Designing an antibody Fv against a bacterial stress-response A/B barrel protein

The target is a bacterial stress-response A/B barrel domain-containing protein, possibly one domain of it.

Target sequence (residues written without a prefix): MINHGVVFTLKSDSVLSLEAFLTEALKLKKIDGLMDFQIVRETSPKNKFEFGLFMKFKNPKTYQYYNNHPDHVSFVQNIWIPNVEDFMEIDYEKIL

Starting Fv (heavy chain H: and light chain L:, each numbered sequentially): VH: EVQLVQSGAEVKKPGASVKVSCKASGYTFTESFFYWVRQAPGQGLEWIGEIFRSGRYKNFNEKFKSRATLTVDTSTSTAYLELSSLRSEDTAVYYCAREDDDLYWGQGTLVTVSS VL: DIQMTQSPSSLSASVGDRVTITCKASQNIYGNLAWFQQKPGKAPKGLIRSANELESGVPSRFSGSGSGTDFTLTISSLQPEDFATYYCQQDYGAPSTFGQGTKVEIK

Here is the predicted structure of the unmutated complex.
């Protein structure tokens, strides 16, 4: 089980409103192999990022299918890059 | 509670095809996998491939890729394995499994390939 | 392909014994290992997923440990119903692969 998380902040002058951006992000959940999709808000003042997207994949094969999927590629090019100020990714598995 | 019920035993000649069904009943999540495993008599387990419940993502053991077809009918919650160009070495019990938060196994389907 | 090697191939033990079965992967699979029990003429039954997570309804005498390449299934106090063959499975790489099995016989 691969867990993929990204925490991010939108540009202050982003073309899309928060609501419009999150609506586009939600469409990613339709890609096969993506499980437990969550859109979250940061609640700790220790981190500079305001929001997060979290998801799971059964294995590297389904993660790679997502990563190369046309809908994901289009989201990155047309929605993510124009509107996201800064982000950090973490891929992880449960140890305990 | 999820239960997986597979189609009945099959006897085939070399060169034929077989199609095994696996019907899931009970509550199921749309974010789940079906996968297929076989067990030859007195042998261990061999993974054939997997399919996501929506049917667009599939992956195969290269050993079977040219002969195996995986499909899902979401309206009946039924997964299918079709294996073509059968040989005597394909004689085995074929199991479907479904994985979401829990792992469920079908009862198995014996496929016998003999002249 | 990632090879999974189980030890021992078979063992005999008495009711109440502590039983340990090991599984070794040919490469790092992190925690992507499951354990299954199979009785003669029956489908496999899941015991442990993610190396150490007990499946629903599995008795607490079963436990799993390990990560990377070396994994262990432990039965703390063997019961008569634990007579079976046990398999490990990795699902980190394609194809997913199984160990050859460990047959546990009651002495």
């Amino acid at each position: 089980m691969i867990n993929h998380g990204v925490v991010f902040t939108l540009k202050s002058d982003s073309v899309l409103s928060l609501e419009a951006f999150l609506t586009e992000a939600l469409k990613l959940k339709k890609i096969d192999g993506l499980m437990d999709f969550q859109i979250v808000r940061e609640t700790s003042p220790k981190n500079k990022f305001e929001f997060g997207l979290f998801m799971k994949f059964k294995n590297p094969k389904t993660y790679q299918y997502y990563n190369n999927h046309p809908d994901h590629v289009s989201f990155v090019q047309n929605i993510w890059i124009p509107n996201v100020e800064d982000f950090m990714e973490i891929d992880y598995e449960k140890i305990l | 509670e999820v239960q997986l019920v597979q189609s009945g035993a099959e006897v085939k000649k070399p060169g034929a095809s077989v199609k095994v069904s696996c019907k899931a009943s009970g509550y199921t999540f749309t974010e789940s996998f079906f996968y297929w495993v076989r067990q030859a008599p007195g042998q261990g387990l061999e993974w054939i491939g997997e399919i996501f419940r929506s049917g667009r993502y599939k992956n195969f053991n290269e050993k079977f890729k040219s002969r195996a077809t995986l499909t899902v009918d979401t309206s009946t919650s039924t997964a299918y394995l079709e294996l073509s160009s059968l040989r005597s070495e394909d004689t085995a019990v074929y199991y479907c499994a479904r994985e979401d938060d829990d792992l469920y196994w079908g009862q198995g389907t014996l496929v016998t390939v003999s002249s | 392909d990632i090879q999974m090697t189980q030890s021992p191939s078979s063992l005999s033990a008495s009711v109440g014994d502590r039983v340990t079965i090991t599984c070794k992967a040919s490469q790092n699979i992190y925690g992507n290992l499951a354990w299954f029990q199979q009785k003669p003429g029956k489908a496999p039954k899941g015991l442990i997923r993610s190396a150490n997570e007990l499946e629903s309804g599995v008795p607490s005498r079963f436990s799993g440990s390990g990560s990377g390449t070396d994994f262990t299934l432990t039965i703390s106090s063997l019961q008569p119903e634990d007579f079976a063959t046990y398999y490990c499975q990795q699902d980190y790489g394609a194809p997913s692969t199984f160990g050859q099995g460990t047959k546990v016989e009651i002495k």

Every structure and binding outcome here is a computed prediction, and none has been measured in an experiment.

Mutant 1. H:E31, in CDR-H1, rests against target M35 and hydrogen-bonds to the backbone of D36, close to that residue's negative charge. Would H:E31->W make the binder better? Result: Probably not; the prediction looks worse, and the starting design stays. The mutant has no reliable pose. Tryptophan removes the like-charge pairing, but the lost hydrogen bond or the added bulk may cost more.

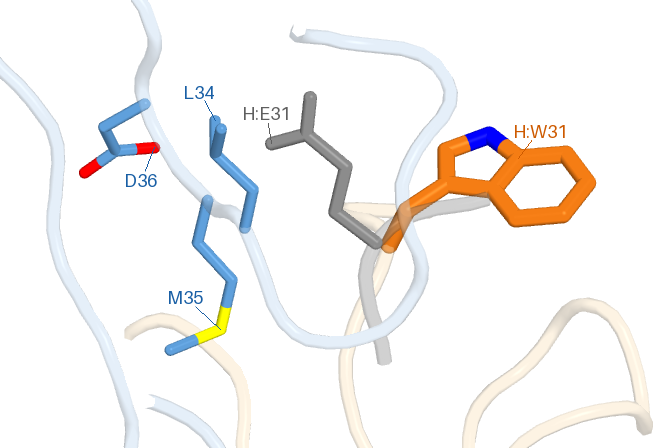
H:E31->W beside target L34, M35 and D36, with the old side chain gray, the new one orange and the target's residues blue. Only one of the repeated predictions is pictured each time, with dashes for its possible hydrogen bonds; the discussion ignores those that don't recur across predictions.

Mutant 2. H:Y57, in CDR-H2, lies against D32 and the helical residues K61, T62 and Y65, while its backbone hydrogen-bonds to D32. Does H:Y57->V weaken or strengthen predicted binding? Result: It weakens it greatly, and the substitution is dropped. The complex cannot be modelled with confidence. Valine is probably too short to replace a ring that spans a target loop and helix.

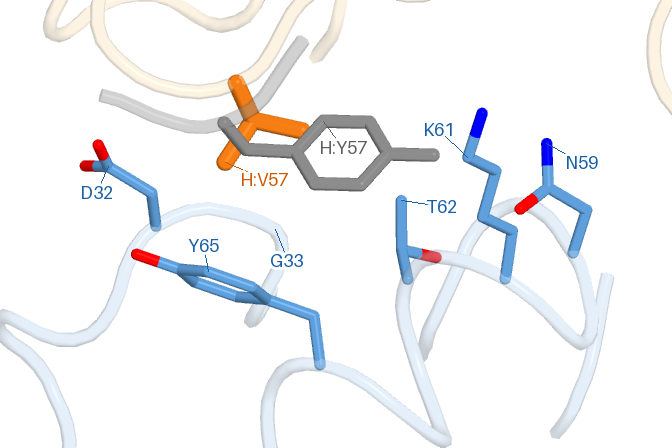
H:Y57->V with target D32, K61, T62 and Y65.

Mutant 3. H:E99 in CDR-H3 and L:D91 in CDR-L3 both form salt bridges with K58. Where does a mutant with H:E99->R and L:D91->Y stand relative to the best design so far? Result: Far behind in the prediction, with no trustworthy pose, so neither is kept. K58 loses two acidic partners and may face a repelling arginine. That is a plausible cause, though the two substitutions cannot be judged separately.

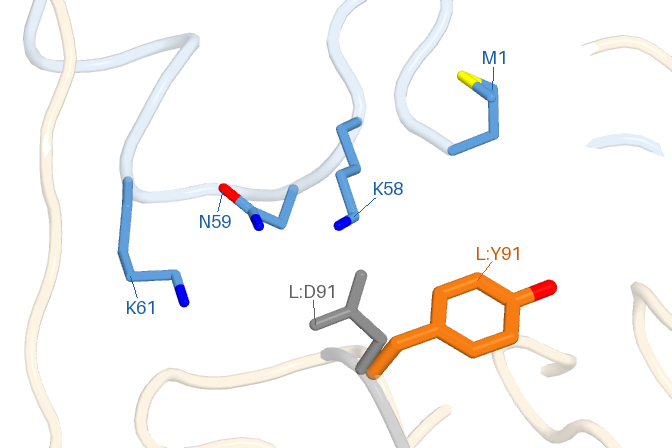
L:D91->Y, overlaid on the earlier design's pose, with target M1, K58, N59 and K61.

Mutant 4. H:G55, in CDR-H2, only grazes D32. Is any binding benefit predicted from H:G55->I? Result: None. It is a large liability and is discarded. No dependable pose emerges, and so faint an original contact does not explain the loss. Glycine allows backbone angles that isoleucine resists, so it may shape the loop that holds D32.

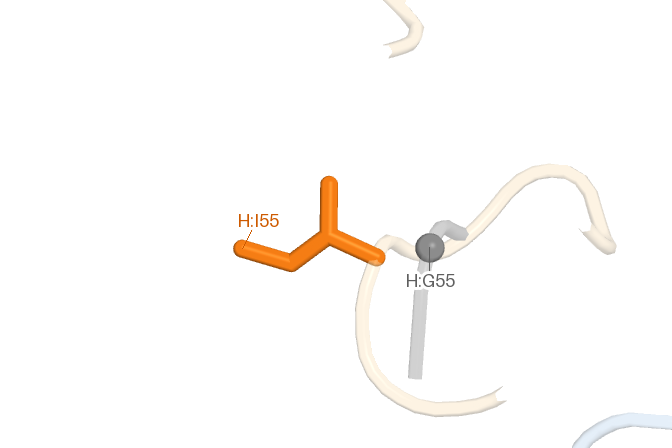
H:G55->I, with no target residue near enough to be drawn.

Mutant 5. L:A94, in CDR-L3, makes only marginal contact with K61. Would the L:A94->D mutant be expected to bind more weakly or more strongly than the best design so far? Result: More strongly, most likely, and it becomes the best design so far. The aspartate sits against K61 and forms a salt bridge with it. The gain probably comes from giving this lysine an opposite charge where alanine offered little.

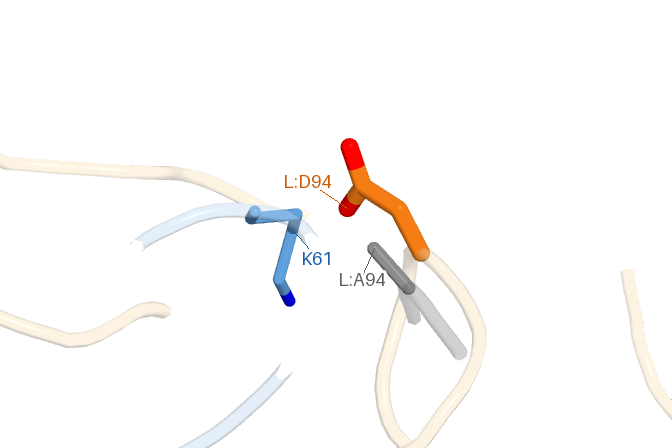
L:A94->D with target K61.

Mutant 6. L:S96, also in CDR-L3, just brushes K61. Would L:S96->D make the binder better? Result: Probably not; it is predicted to be worse, and serine stays. The aspartate does form a salt bridge with K61. However, L:D91 loses its salt bridge with K58, H:E99 no longer rests against K58, and H:E50 loses a hydrogen bond to target N59. The new pairing seems not to repay the disruption around it.

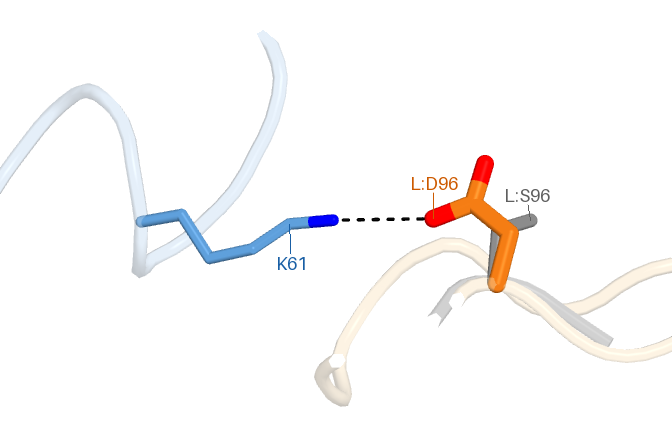
L:S96->D with target K61.

Mutant 7. H:G55 sits in CDR-H2 at the fringe of D32. Does H:G55->N weaken or strengthen modelled binding? Result: It weakens it, so glycine is retained. Asparagine also only skims D32. H:F33 gains contact with G33, but H:R56 stops packing against D32. Since both a polar and a hydrophobic replacement do worse, this loop probably favors having no side chain here.

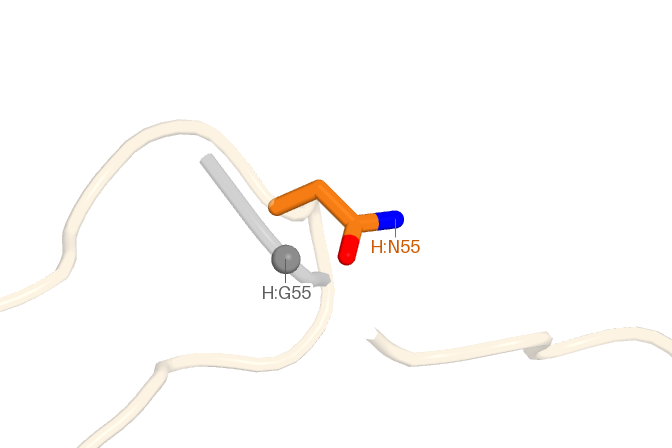
H:G55->N, with no target residue close enough to appear.

Mutant 8. In the best design so far, H:N59 of CDR-H2 is only lightly in touch with K61. Where does H:N59->D stand against that design in predicted binding? Result: About level, and it is not carried forward. The aspartate forms a salt bridge with K61 without a clear gain. With L:D94 already beside that lysine, another acid may have little to add.

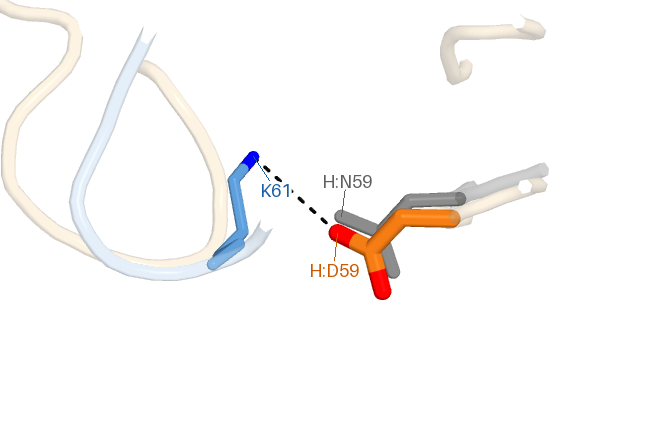
H:N59->D with target K61.

Mutant 9. L:G31, in CDR-L1, hydrogen-bonds to E93 through its backbone. Is any binding benefit expected from L:G31->S? Result: No clear benefit or harm is predicted, and glycine stays. Serine keeps the backbone bond and adds a side-chain hydrogen bond to E93. That bond may simply replace one the glutamate would otherwise make with water.

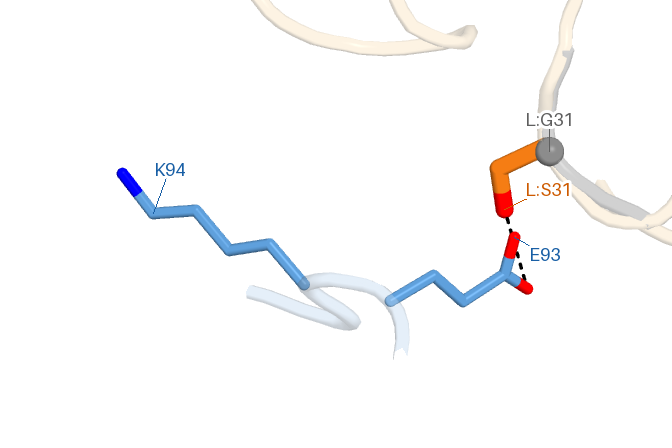
L:G31->S with target E93 and K94.

Mutant 10. L:D94, in CDR-L3, lies against K61 and forms a salt bridge with it. Would the L:D94->S mutant be predicted to bind more weakly or more strongly? Result: More weakly, most likely, so aspartate remains. Serine still touches K61 but cannot make the salt bridge. Elsewhere, L:Y30 gains contact with E93 and L:D91 stops packing against target N59. Aspartate outdoes both alanine and serine, which suggests that its charge is what counts.

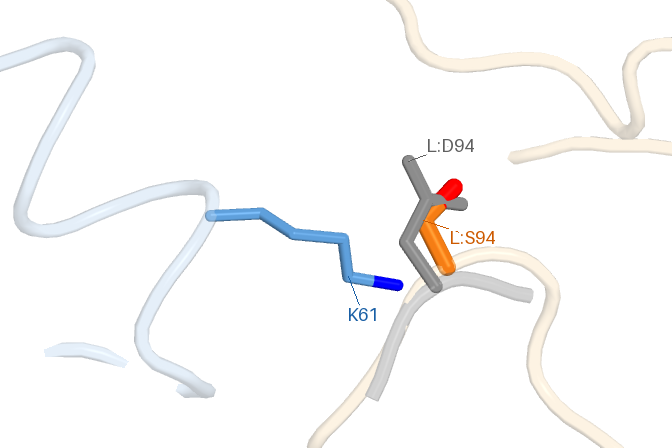
L:D94->S with target K61.

Mutant 11. L:S96 lies in CDR-L3, at the edge of K61's reach. Would L:S96->N make the binder better? Result: Probably not; the modelled mutant is worse and is set aside. Asparagine makes no lasting target contact. L:D91 loses both its salt bridge with K58 and its hydrogen bond to target N59, and H:E99 stops packing against K58. Neutral asparagine disturbs K58 much as aspartate does, so size is a likelier problem than charge.

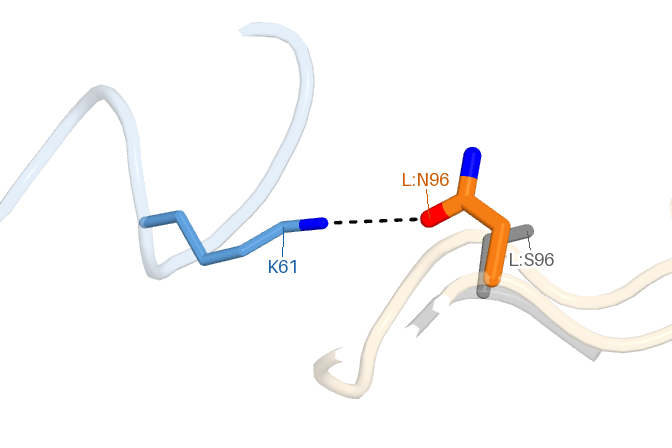
L:S96->N with target K61.

Mutant 12. L:Y92, in CDR-L3, leans on P60 in a target helix. Does L:Y92->M weaken or strengthen predicted binding? Result: Neither; it holds roughly steady, and tyrosine is kept. Methionine leans on P60 too. The proline appears to accept a flexible nonpolar side chain about as readily as a ring.

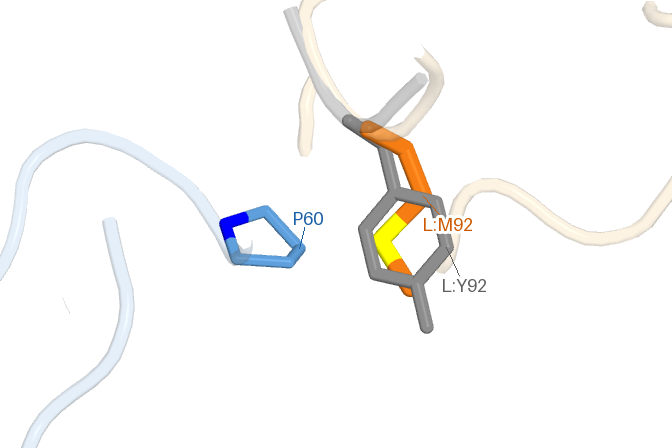
L:Y92->M with target P60.

Mutant 13. H:F52, in CDR-H2, covers the loop residues D32 and G33. Where does H:F52->S stand relative to the best design so far? Result: Behind it in the prediction, so phenylalanine stays. Serine reaches D32 but not G33. H:F33 trades its contact with M35 for one with G33, and L:Y30 picks up E93. H:R56 loses its backbone hydrogen bond to D32, and H:E50 its hydrogen bond to target N59. The ring probably fills space that keeps its neighbors in position.

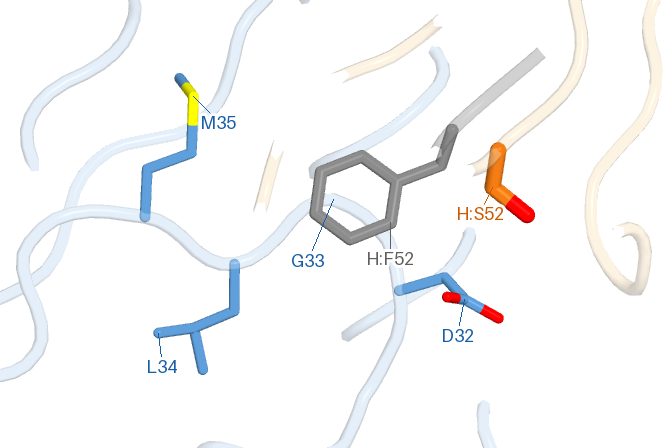
H:F52->S with target D32, G33, L34 and M35.

Mutant 14. L:N52, in CDR-L2, hydrogen-bonds to the backbone of I95, near the end of the target chain. Is any binding benefit predicted from L:N52->F? Result: Yes, and this mutant becomes the best design so far. Phenylalanine gives up the hydrogen bond and settles against K94, I95 and L96. Covering two hydrophobic residues and a lysine, whose stem is also nonpolar, is probably worth more than the polar contact.

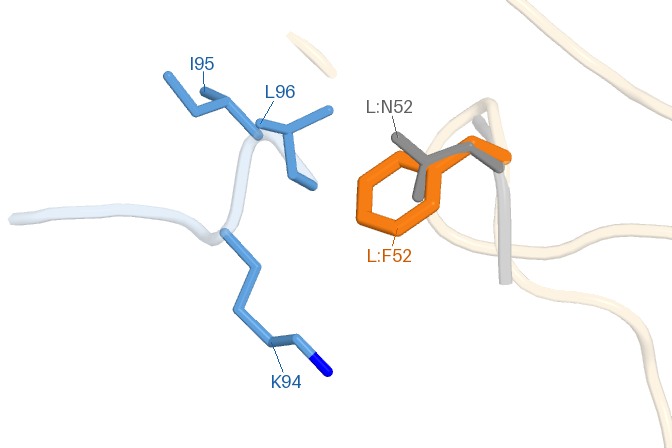
L:N52->F with target K94, I95 and L96.

Mutant 15. H:E31 touches M35 and hydrogen-bonds to the backbone of D36, while L:N32, in CDR-L1, hydrogen-bonds to the backbone of M1. Would a mutant with H:E31->K and L:N32->H be expected to bind more weakly or more strongly? Result: Much more weakly, most likely, and both are dropped. The lysine hardly reaches M35 and forms no bond with D36, despite the opposite charge. The histidine packs against M1 and I2 and hydrogen-bonds to E93 and the backbones of M1 and K58, but L:G31 loses its backbone bond to E93. The lost bonds may outweigh the new ones, though neither substitution can be blamed alone.

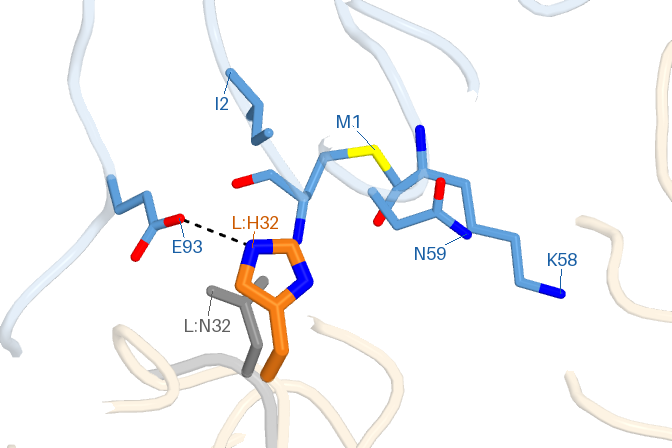
L:N32->H with target M1, I2, K58, N59 and E93.

Mutant 16. H:S32, in CDR-H1, has no persistent target contact, and L:N32 bonds to the backbone of M1. Would H:S32->Y together with L:N32->H make the binder better? Result: Probably not; the prediction is worse, and neither is kept. The tyrosine finds no stable contact, and the histidine lies against M1 and I2 without the hydrogen bond. H:E31 loses its backbone bond and closeness to D36, and L:G31 again loses its bond to E93. That repeat casts suspicion on the histidine, but it is never tested alone.

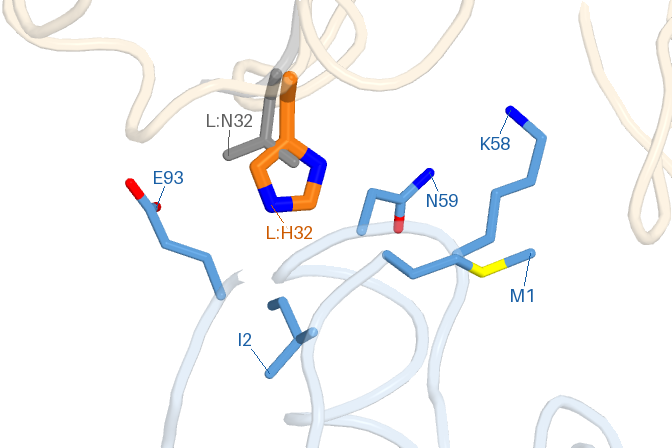
L:N32->H in this second pairing, with target M1, I2, K58, N59 and E93.

Mutant 17. H:F29, in CDR-H1, makes no regular contact with the target. H:R56, in CDR-H2, hydrogen-bonds to the backbone of K30 and holds D32 through packing, a salt bridge and a backbone hydrogen bond. Does H:F29->S together with H:R56->K weaken or strengthen predicted binding? Result: It strengthens it, and both are carried forward. The serine has no regular target contact either. The lysine keeps the packing and backbone bond with D32 but loses the salt bridge and the bond to K30. The contacts do not explain the gain, and neither substitution can be credited alone.

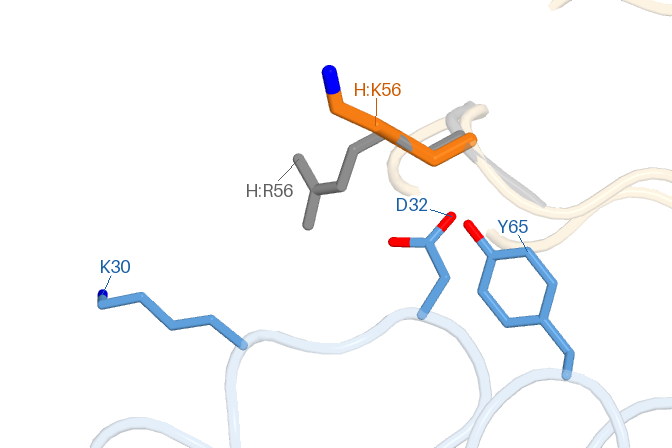
H:R56->K with target K30, D32 and Y65.

The best design overall is mutant 17, carrying L:A94->D, L:N52->F, H:F29->S and H:R56->K. It is predicted to be far better than the starting design, with moderate confidence in its modelled interface.

Final sequence: VH: EVQLVQSGAEVKKPGASVKVSCKASGYTSTESFFYWVRQAPGQGLEWIGEIFRSGKYKNFNEKFKSRATLTVDTSTSTAYLELSSLRSEDTAVYYCAREDDDLYWGQGTLVTVSS VL: DIQMTQSPSSLSASVGDRVTITCKASQNIYGNLAWFQQKPGKAPKGLIRSAFELESGVPSRFSGSGSGTDFTLTISSLQPEDFATYYCQQDYGDPSTFGQGTKVEIK

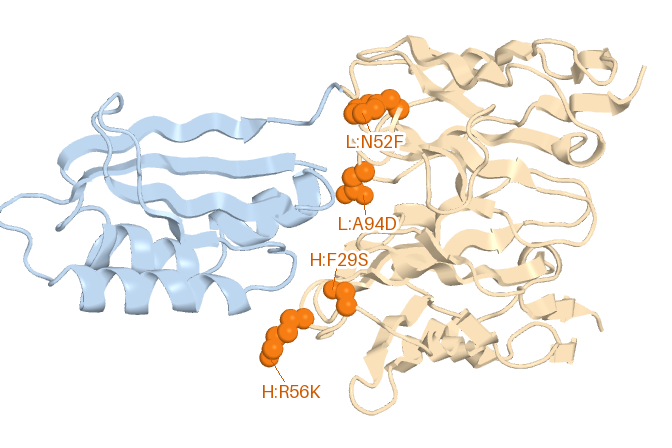
The whole final complex, with the target pale blue, the binder pale orange and the side chains that differ from the start as orange spheres.

For this target, the predictions favor acids around its lysines: H:E50, H:E99 and L:D91 at K58, and L:D94 beside K61, although the final model shows that last pair touching without a salt bridge. They also favor large rings, with H:F52 over D32 and G33, H:Y57 reaching from D32 to the helix, and L:F52 against K94, I95 and L96. At P60, either tyrosine or methionine serves at L:92.

The predictions also favor keeping glycine at H:55, a small serine at L:96, and the hydrogen bonds that H:E31, L:G31 and L:N32 make with D36, E93 and M1, though the evidence for the light-chain pair comes from double mutants. They argue against shrinking the CDR-H2 rings, replacing H:E99 and L:D91 together, or adding a contact that disturbs the ones around K58. An extra salt bridge or hydrogen bond does not by itself improve predicted binding.